The binder, a nanobody, covered a patch of helices and loops on a bacterial HIT domain-containing protein, where hydrophobic side chains lay among charged ones. All structures and binding outcomes described here were predicted, not measured.

Target sequence: MENRDCFYCSKDQALESLMIEITKLNVSTLYLNKDQTHKGRCIIAFDRHVRELFQLKQEERYYFIEDISNVAKVLDQLFHPDKINFAIYGDLVSHLHIHVVPKVKDSPEWGEAFVNSPKSKKYLSQKNYDDLIHEIKIGLKQGGILNGLT

Starting nanobody sequence: DVQLVESGGGLVNPGGSLRLSCAASGRTLSNYTTGWFRQAPGKEREFVVAIRPGGISYDAVSLEGRFTISRDNAKNTVYLQINSLRPEDTAVYYCASVNYRSGPVRLIEGFVDYWGQGTLVTVSS

Computed backbone of the complex, before any changes:
Amino acid sequence: MENRDCFYCSKDQALESLMIEITKLNVSTLYLNKDQTHKGRCIIAFDRHVRELFQLKQEERYYFIEDISNVAKVLDQLFHPDKINFAIYGDLVSHLHIHVVPKVKDSPEWGEAFVNSPKSKKYLSQKNYDDLIHEIKIGLKQGGILNGLT
Amino acid sequence: DVQLVESGGGLVNPGGSLRLSCAASGRTLSNYTTGWFRQAPGKEREFVVAIRPGGISYDAVSLEGRFTISRDNAKNTVYLQINSLRPEDTAVYYCASVNYRSGPVRLIEGFVDYWGQGTLVTVSS
Repeated sequence: MENRDCFYCSKDQALESLMIEITKLNVSTLYLNKDQTHKGRCIIAFDRHVRELFQLKQEERYYFIEDISNVAKVLDQLFHPDKINFAIYGDLVSHLHIHVVPKVKDSPEWGEAFVNSPKSKKYLSQKNYDDLIHEIKIGLKQGGILNGLT
Repeated sequence: DVQLVESGGGLVNPGGSLRLSCAASGRTLSNYTTGWFRQAPGKEREFVVAIRPGGISYDAVSLEGRFTISRDNAKNTVYLQINSLRPEDTAVYYCASVNYRSGPVRLIEGFVDYWGQGTLVTVSS
């Protein structure tokens, strides 16, 4: 089911202003959030327009969790955080998506939910985005290669 | 208060070698990824090399292995050894540290949390 008013479905300027597509996964698409106040923040959006987790078929839920787990493992290797936070919202953008946020104990938000819309935003140069995306893709390949070959 | 203080810059002849030091206070460098960037006159600051807590290092491929990083945990100091110096290596060299404890990732300038003041290396032409 496709929704023309949903920027995940249409992949329009609204989406491009907020995040950068990294790669397709099993049943979802991985994006890098342009605001990197939370270093390494990524978004995983389910490929078809579905609003809620319970609307997924059992097989789709299984692979959605696998996609989330695989990405989190890569972020853990790259950032070595103290914890990874996961958050599904959807009040304003109902298309099923999950934020994946590496978090360190030094963070002023340790022990609390991370601030979803930071007041002070941190944008990177295009080169820095490209470099980070490259490292994430390498991590996904190595994880897939090890799992697929052994 | 994290402070990084570089030293060891100076004027050197082509083909020579130089060792830069980055002494840290307010942070135990063996627990964080630390590295070096450089900025040549009129150019953007570029990544040189970094060392992760476990001691494994990564260097920029374009530098052809002439730059080596090491760490002395007792002195809380990171070193940059520069060999086979060329005039194009003339730059201000900056020590950089990030707030995460992950292993070596090519340091992304926008994620650097602490910078040193820089030390000038001049290679005579």

Residues are numbered sequentially along each chain, not by an antibody scheme, and all mutations were in the binder. Initially its third complementarity-determining loop (CDR3) supplied the main contacts, centred on Phe111, with salt bridges from Arg101, Arg106 and Asp113.

## Round 1

The mutations p.Tyr32Gly and p.Tyr100Arg replaced a CDR1 tyrosine that grazed target Asp106 and a CDR3 tyrosine resting against target Phe79. The predicted outcome was a loss of binding relative to the starting design. No reliable pose emerged. Losing the aromatic contact or loosening CDR1 may have contributed.

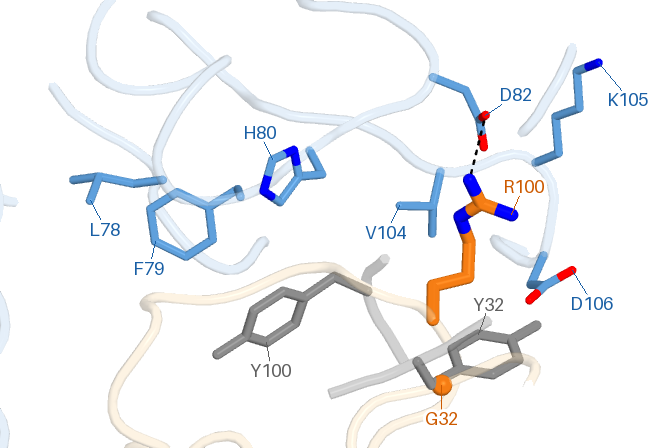
Mutations p.Tyr32Gly and p.Tyr100Arg near target Phe79, His80 and Asp106, with old side chains gray, new ones orange and target residues blue. Only one of the repeated predictions is pictured each time, with dashes for its possible hydrogen bonds; the description keeps to bonds found in a majority of the models.

## Round 2

In CDR3, p.Ser102Phe and p.Ile108Lys altered residues lying against target His80 and target Asn128 and Asp131, respectively. Carrying both, the binder was predicted to bind less well than the starting design. Its placement was uncertain. Phenylalanine may have been too bulky, or lysine a poor substitute for branched hydrophobic packing.

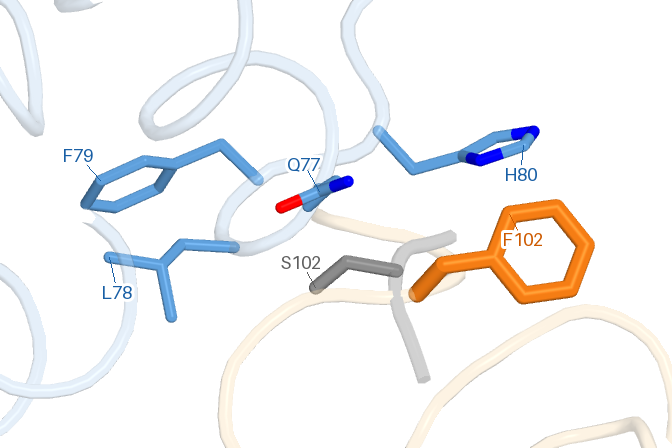
Mutation p.Ser102Phe, overlaid on the earlier pose, near target Leu78, Phe79 and His80.

## Round 3

The pair p.Arg101Asn and p.Ser102Pro removed a salt bridge to target Asp82 and the serine beside target His80. In the modelled complex, this variant bound more favorably than the starting design and was carried forward. Asn101 lay against His80, Pro102 brushed target residues 78–80, and binder Gly103 gained a backbone hydrogen bond to target Leu78. A better-seated loop may have outweighed the lost salt bridge.

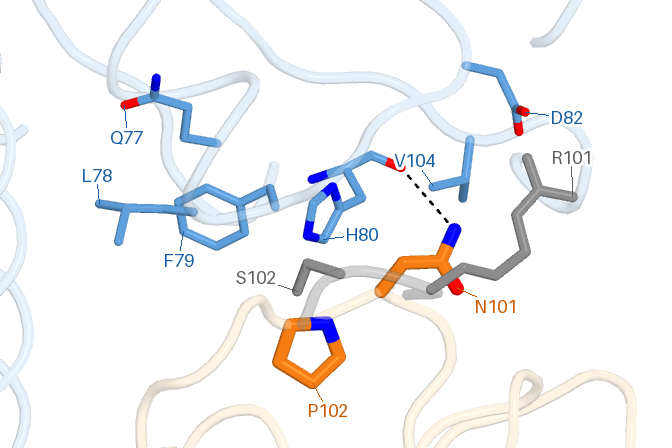
Mutations p.Arg101Asn and p.Ser102Pro near target Leu78, His80 and Asp82.

## Round 4

Here p.Pro102Thr replaced the lightly touching proline, and p.Phe111Trp enlarged the ring nestled among target Gln36, Lys39, Phe79, Leu124 and Leu132. Predicted engagement was severely impaired, and the round 3 design was kept. The variant had no dependable pose, so contacts could not explain the loss.

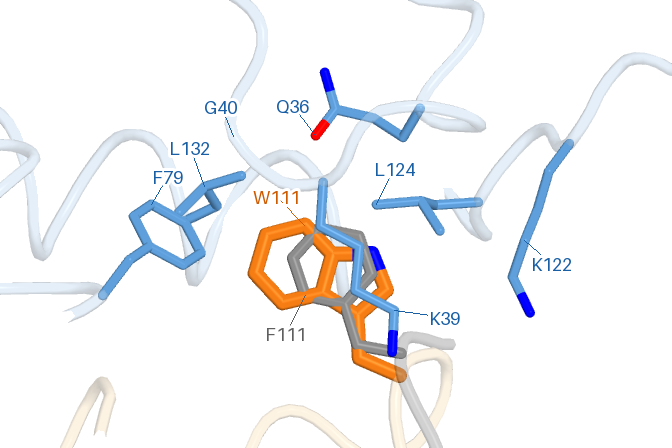
Mutation p.Phe111Trp among target Gln36, Lys39, Phe79, Leu124 and Leu132.

## Round 5

The mutations p.Gly110Leu and p.Asp113Asn changed a glycine whose backbone hydrogen-bonded to target Lys122 and Asn128, and an aspartate paired with target Lys39. With these installed, the binder was predicted to be far inferior to the best design so far. It could not be placed reliably. Leucine offered no side-chain hydrogen bonds, and asparagine could not form the salt bridge; either might have mattered.

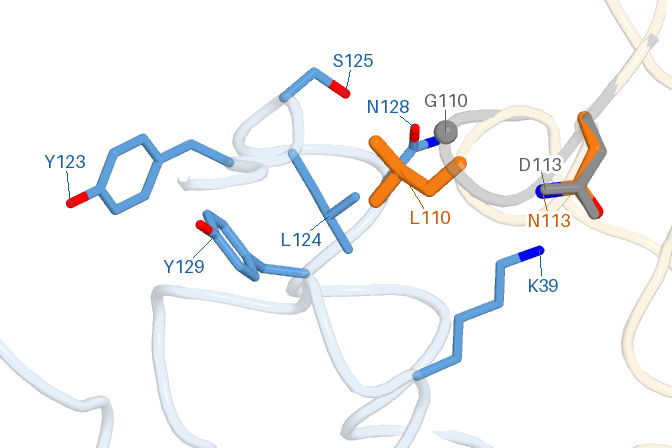
Mutations p.Gly110Leu and p.Asp113Asn, overlaid on the earlier pose, near target Lys39, Ser125 and Asn128.

## Round 6

This round combined p.Pro102Thr and p.Phe111Trp with p.Gly110Asp, changing the proline near target His80, the ring near target Leu124 and the glycine bonded to target Asn128. Together they raised predicted affinity, and all three were retained.

The pose shifted. Asp110 hydrogen-bonded to both side chain and backbone of target Ser125 while keeping the backbone bond to Asn128. Trp111 contacted target Gln36, Lys39, Leu124 and Leu132, and Thr102 hydrogen-bonded to Lys39. Binder Arg52 gained a bond to the backbone of target Phe79, while binder Tyr100 left that residue. Only Asp110 distinguished this variant from round 4, so it made the difference in this background, probably by anchoring the loop at the start of the target helix.

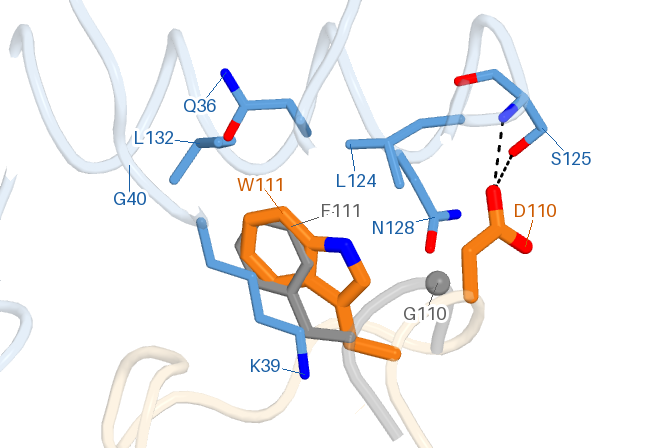
Mutations p.Gly110Asp and p.Phe111Trp near target Lys39, Leu124, Ser125 and Asn128.

## Round 7

In CDR2, p.Tyr58Asp replaced a tyrosine hydrogen-bonded to target Glu135, while p.Trp111Phe restored the smaller ring beside target Leu124 and Leu132. The computed outcome was a large loss of binding, leaving the round 6 design in place. No trustworthy pose was found. Phenylalanine had served earlier, so repulsion between Asp58 and Glu135 was a plausible, though unisolated, cause.

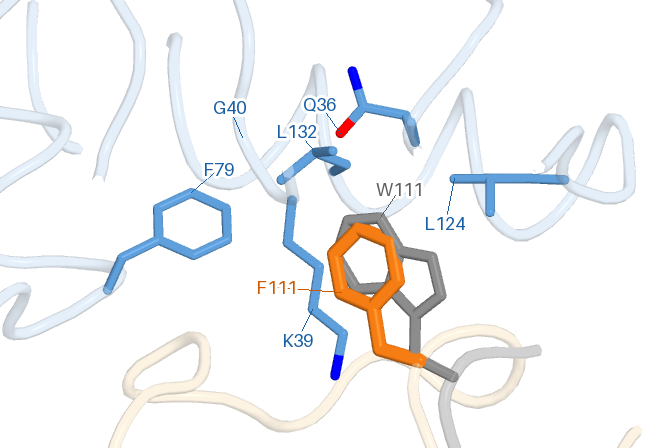
Mutation p.Trp111Phe among target Gln36, Lys39, Leu124 and Leu132.

## Round 8

The pair p.Tyr100Phe and p.Gly103Pro altered residues in slight contact with target Asp106 and target Lys39 and Phe79, respectively. Carrying them, the binder was greatly impaired in predicted binding against the best design so far. Its position was unresolved. Proline may have prevented a backbone turn that glycine allowed.

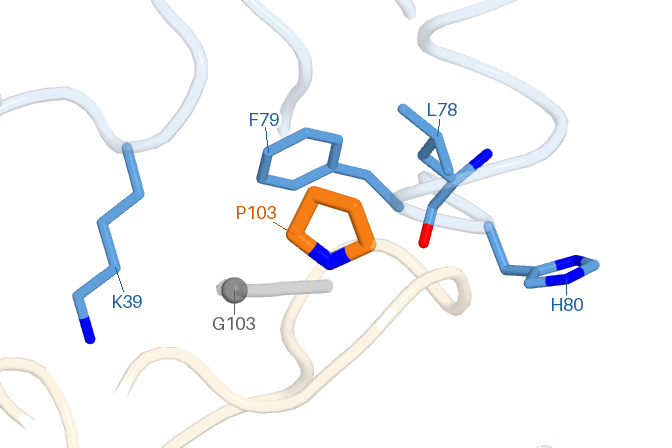
Mutation p.Gly103Pro, overlaid on the earlier pose, near target Lys39 and Phe79.

## Round 9

Next came p.Asn101Met, p.Gly103Tyr and p.Glu109Thr. The asparagine had grazed target Val104, the glycine had grazed target Lys39 and Phe79, and the glutamate's backbone had bonded to target Asn128. The modelled variant bound far less favorably than the best design so far, with no settled pose. As in round 8, replacing Gly103 may have distorted the loop.

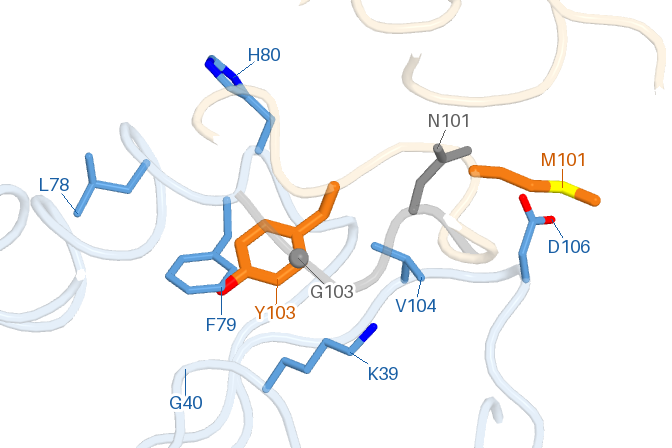
Mutations p.Asn101Met and p.Gly103Tyr, overlaid on the earlier pose, near target Lys39, Phe79 and Val104.

## Round 10

The mutations p.Asn101Tyr and p.Thr102Asn changed neighbors that both touched target Val104, the threonine also hydrogen-bonding to target Lys39. Predicted engagement fell sharply below that of the best design so far. In a shifted pose, Tyr101 lay against target Lys39 and Phe79, and Asn102 bonded to the backbone of target His80. Binder Arg52 and Glu44 lost contacts, suggesting that the local gains came at the expense of overall fit.

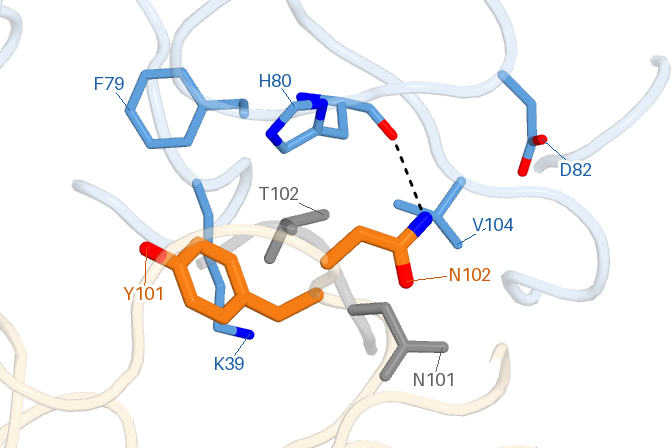
Mutations p.Asn101Tyr and p.Thr102Asn near target Lys39, Phe79 and His80, with the old binder overlaid on the new pose.

## Round 11

In CDR2, p.Arg52Asn shortened a residue touching target His80 and bonded to the backbone of target Phe79; in CDR3, p.Val98Arg replaced one without steady contact. With both installed, the binder was predicted to be superior and became the best design so far. Asn52 only brushed His80, and Arg98 made no lasting contact. Binder Tyr100 now met His80 and binder Asn101 settled against target Val104, although Thr102 lost its bond to target Lys39. The shorter residue may have made room for CDR3, but the contacts did not clearly explain the gain.

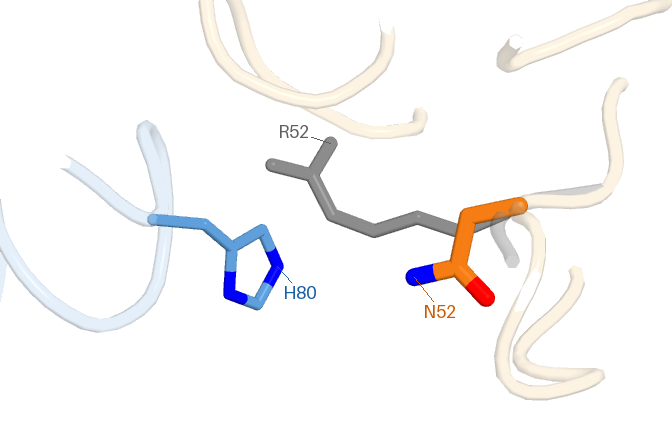
Mutation p.Arg52Asn beside target His80, with the old binder overlaid on the new pose.

## Round 12

This round introduced p.Tyr100Val, p.Asn101Arg and p.Arg106Trp. The first two sites touched target His80, while the arginine lay along target Glu135 and formed a salt bridge with target Asp131. The set greatly lowered predicted affinity, and the round 11 design was kept. No credible pose remained, possibly because both the His80 packing and the charge pairing were disturbed.

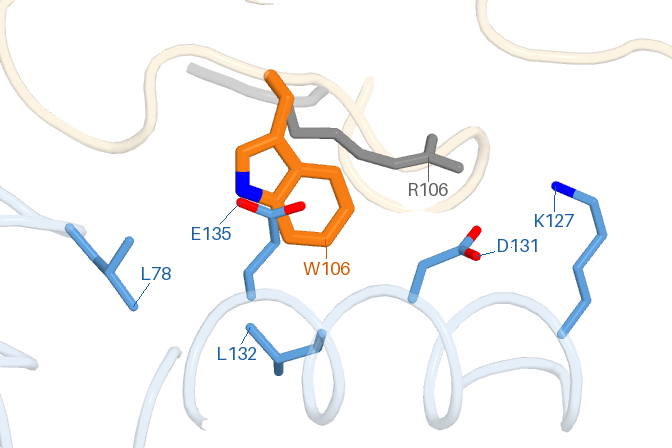
Mutation p.Arg106Trp, overlaid on the earlier pose, near target Lys127, Asp131 and Glu135.

## Round 13

The mutations p.Tyr100Trp, p.Pro104Ser and p.Asp110Glu affected the ring against target His80, a proline grazing target Leu78, and the aspartate bonded to target Ser125 and Asn128. The predicted outcome was a large loss relative to the best design so far. The pose was uncertain. Glutamate may have overreached the hydrogen-bonding site, though a bulkier ring or looser loop could also have been responsible.

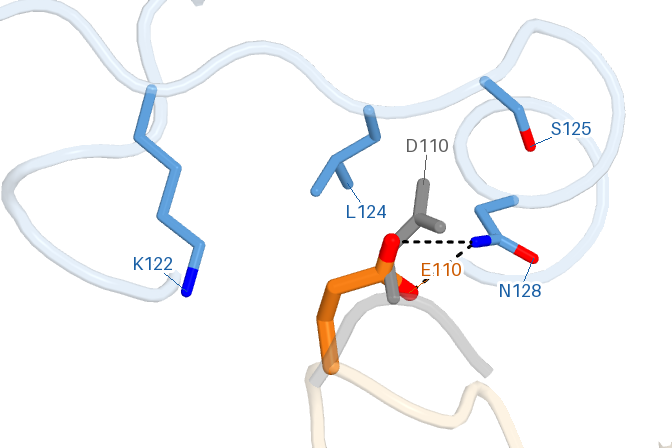
Mutation p.Asp110Glu near target Leu124, Ser125 and Asn128.

## Round 14

The pair p.Gly55Arg and p.Asn99Arg placed arginines at CDR2 and CDR3 sites that had no steady target contact. Carrying them, the binder improved in predicted binding, and both were retained. Arg99 formed a salt bridge with target Asp106, while Arg55 stayed unengaged. The added charge pair was the likelier cause, although neither mutation was tested alone.

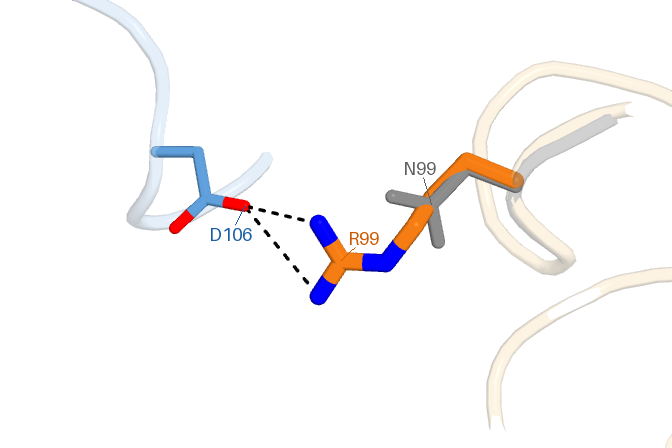
Mutation p.Asn99Arg beside target Asp106.

## Round 15

Here p.Asn52Leu changed a residue skimming target His80, and p.Glu109Asn one whose backbone bonded to target Asn128. The modelled variant bound far less favorably than the round 14 design and could not be positioned reliably. The old contacts offered little explanation, since a backbone bond need not depend on the side chain.

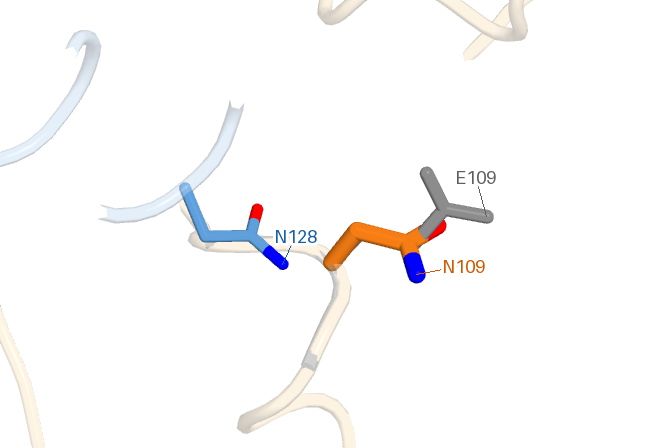
Mutation p.Glu109Asn beside target Asn128.

## Round 16

The mutations p.Asn101Asp and p.Arg106Met altered the asparagine against target His80 and Val104 and the arginine paired with target Asp131. Predicted engagement was strongly impaired relative to the best design so far. Asp101 gained a salt bridge to target Lys39, but Met106 kept only contact with target Glu135. Binder Arg99 lost its salt bridge and binder Tyr100 left His80. The new charge pair apparently did not repay these losses.

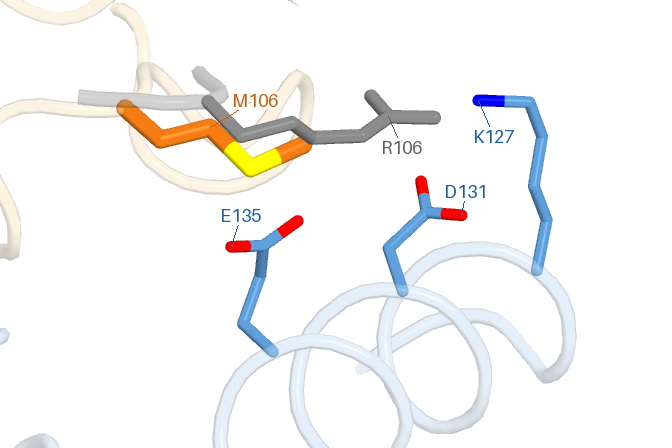
Mutation p.Arg106Met near target Lys127, Asp131 and Glu135.

## Round 17

The pair p.Gly103Asp and p.Ile108Thr replaced the glycine grazing target Leu78 and Phe79 and the isoleucine seated against target Asn128, Asp131 and Leu132. With these installed, the binder was predicted to be far inferior to the best design so far. No convincing pose emerged. Aspartate may have constrained the turn, and the smaller, polar threonine may have covered the helix poorly.

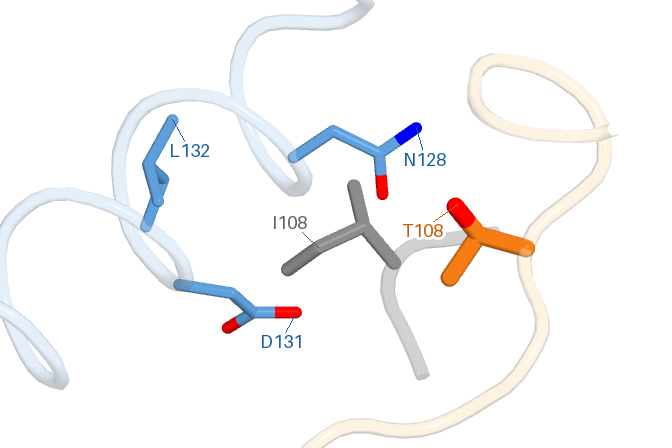
Mutation p.Ile108Thr near target Asn128, Asp131 and Leu132.

## The resulting design

The round 14 design was the overall best, with a confidently modelled interface and far better predicted binding than the start. It carried p.Arg52Asn, p.Gly55Arg, p.Val98Arg, p.Asn99Arg, p.Arg101Asn, p.Ser102Thr, p.Gly110Asp and p.Phe111Trp.

Final sequence: DVQLVESGGGLVNPGGSLRLSCAASGRTLSNYTTGWFRQAPGKEREFVVAINPGRISYDAVSLEGRFTISRDNAKNTVYLQINSLRPEDTAVYYCASRRYNTGPVRLIEDWVDYWGQGTLVTVSS

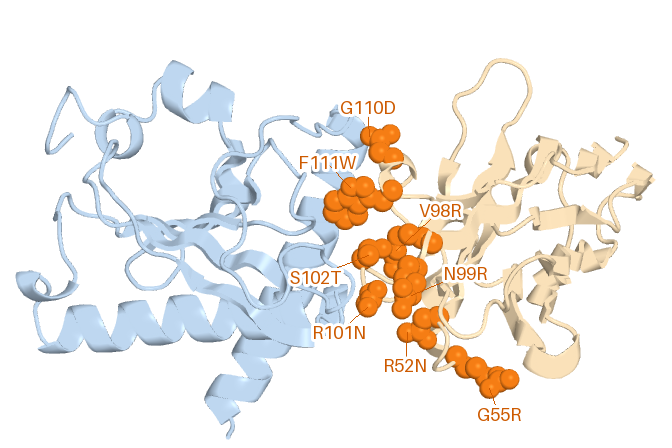
The whole final complex, with the target pale blue, the binder pale orange and side chains differing from the start as orange spheres.

The predictions favored a large aromatic at binder position 111, among target Gln36, Lys39, Phe79, Leu124 and Leu132, next to a short hydrogen-bond acceptor, Asp110, at target Ser125. Along the target helix, they favored hydrophobic Ile108 against Leu132, positive Arg106 opposite Asp131, and Tyr58 donating a hydrogen bond to Glu135. On the other flank, binder Tyr100 and the small polar Asn101 covered target His80, Pro104 met target Leu78, and Arg99 paired with target Asp106.

The predictions disfavored replacing binder Gly103, removing the charge at 106, making 108 polar, lengthening Asp110 or placing an acid opposite target Glu135. These cautions remain inferences, because each such mutation came with others.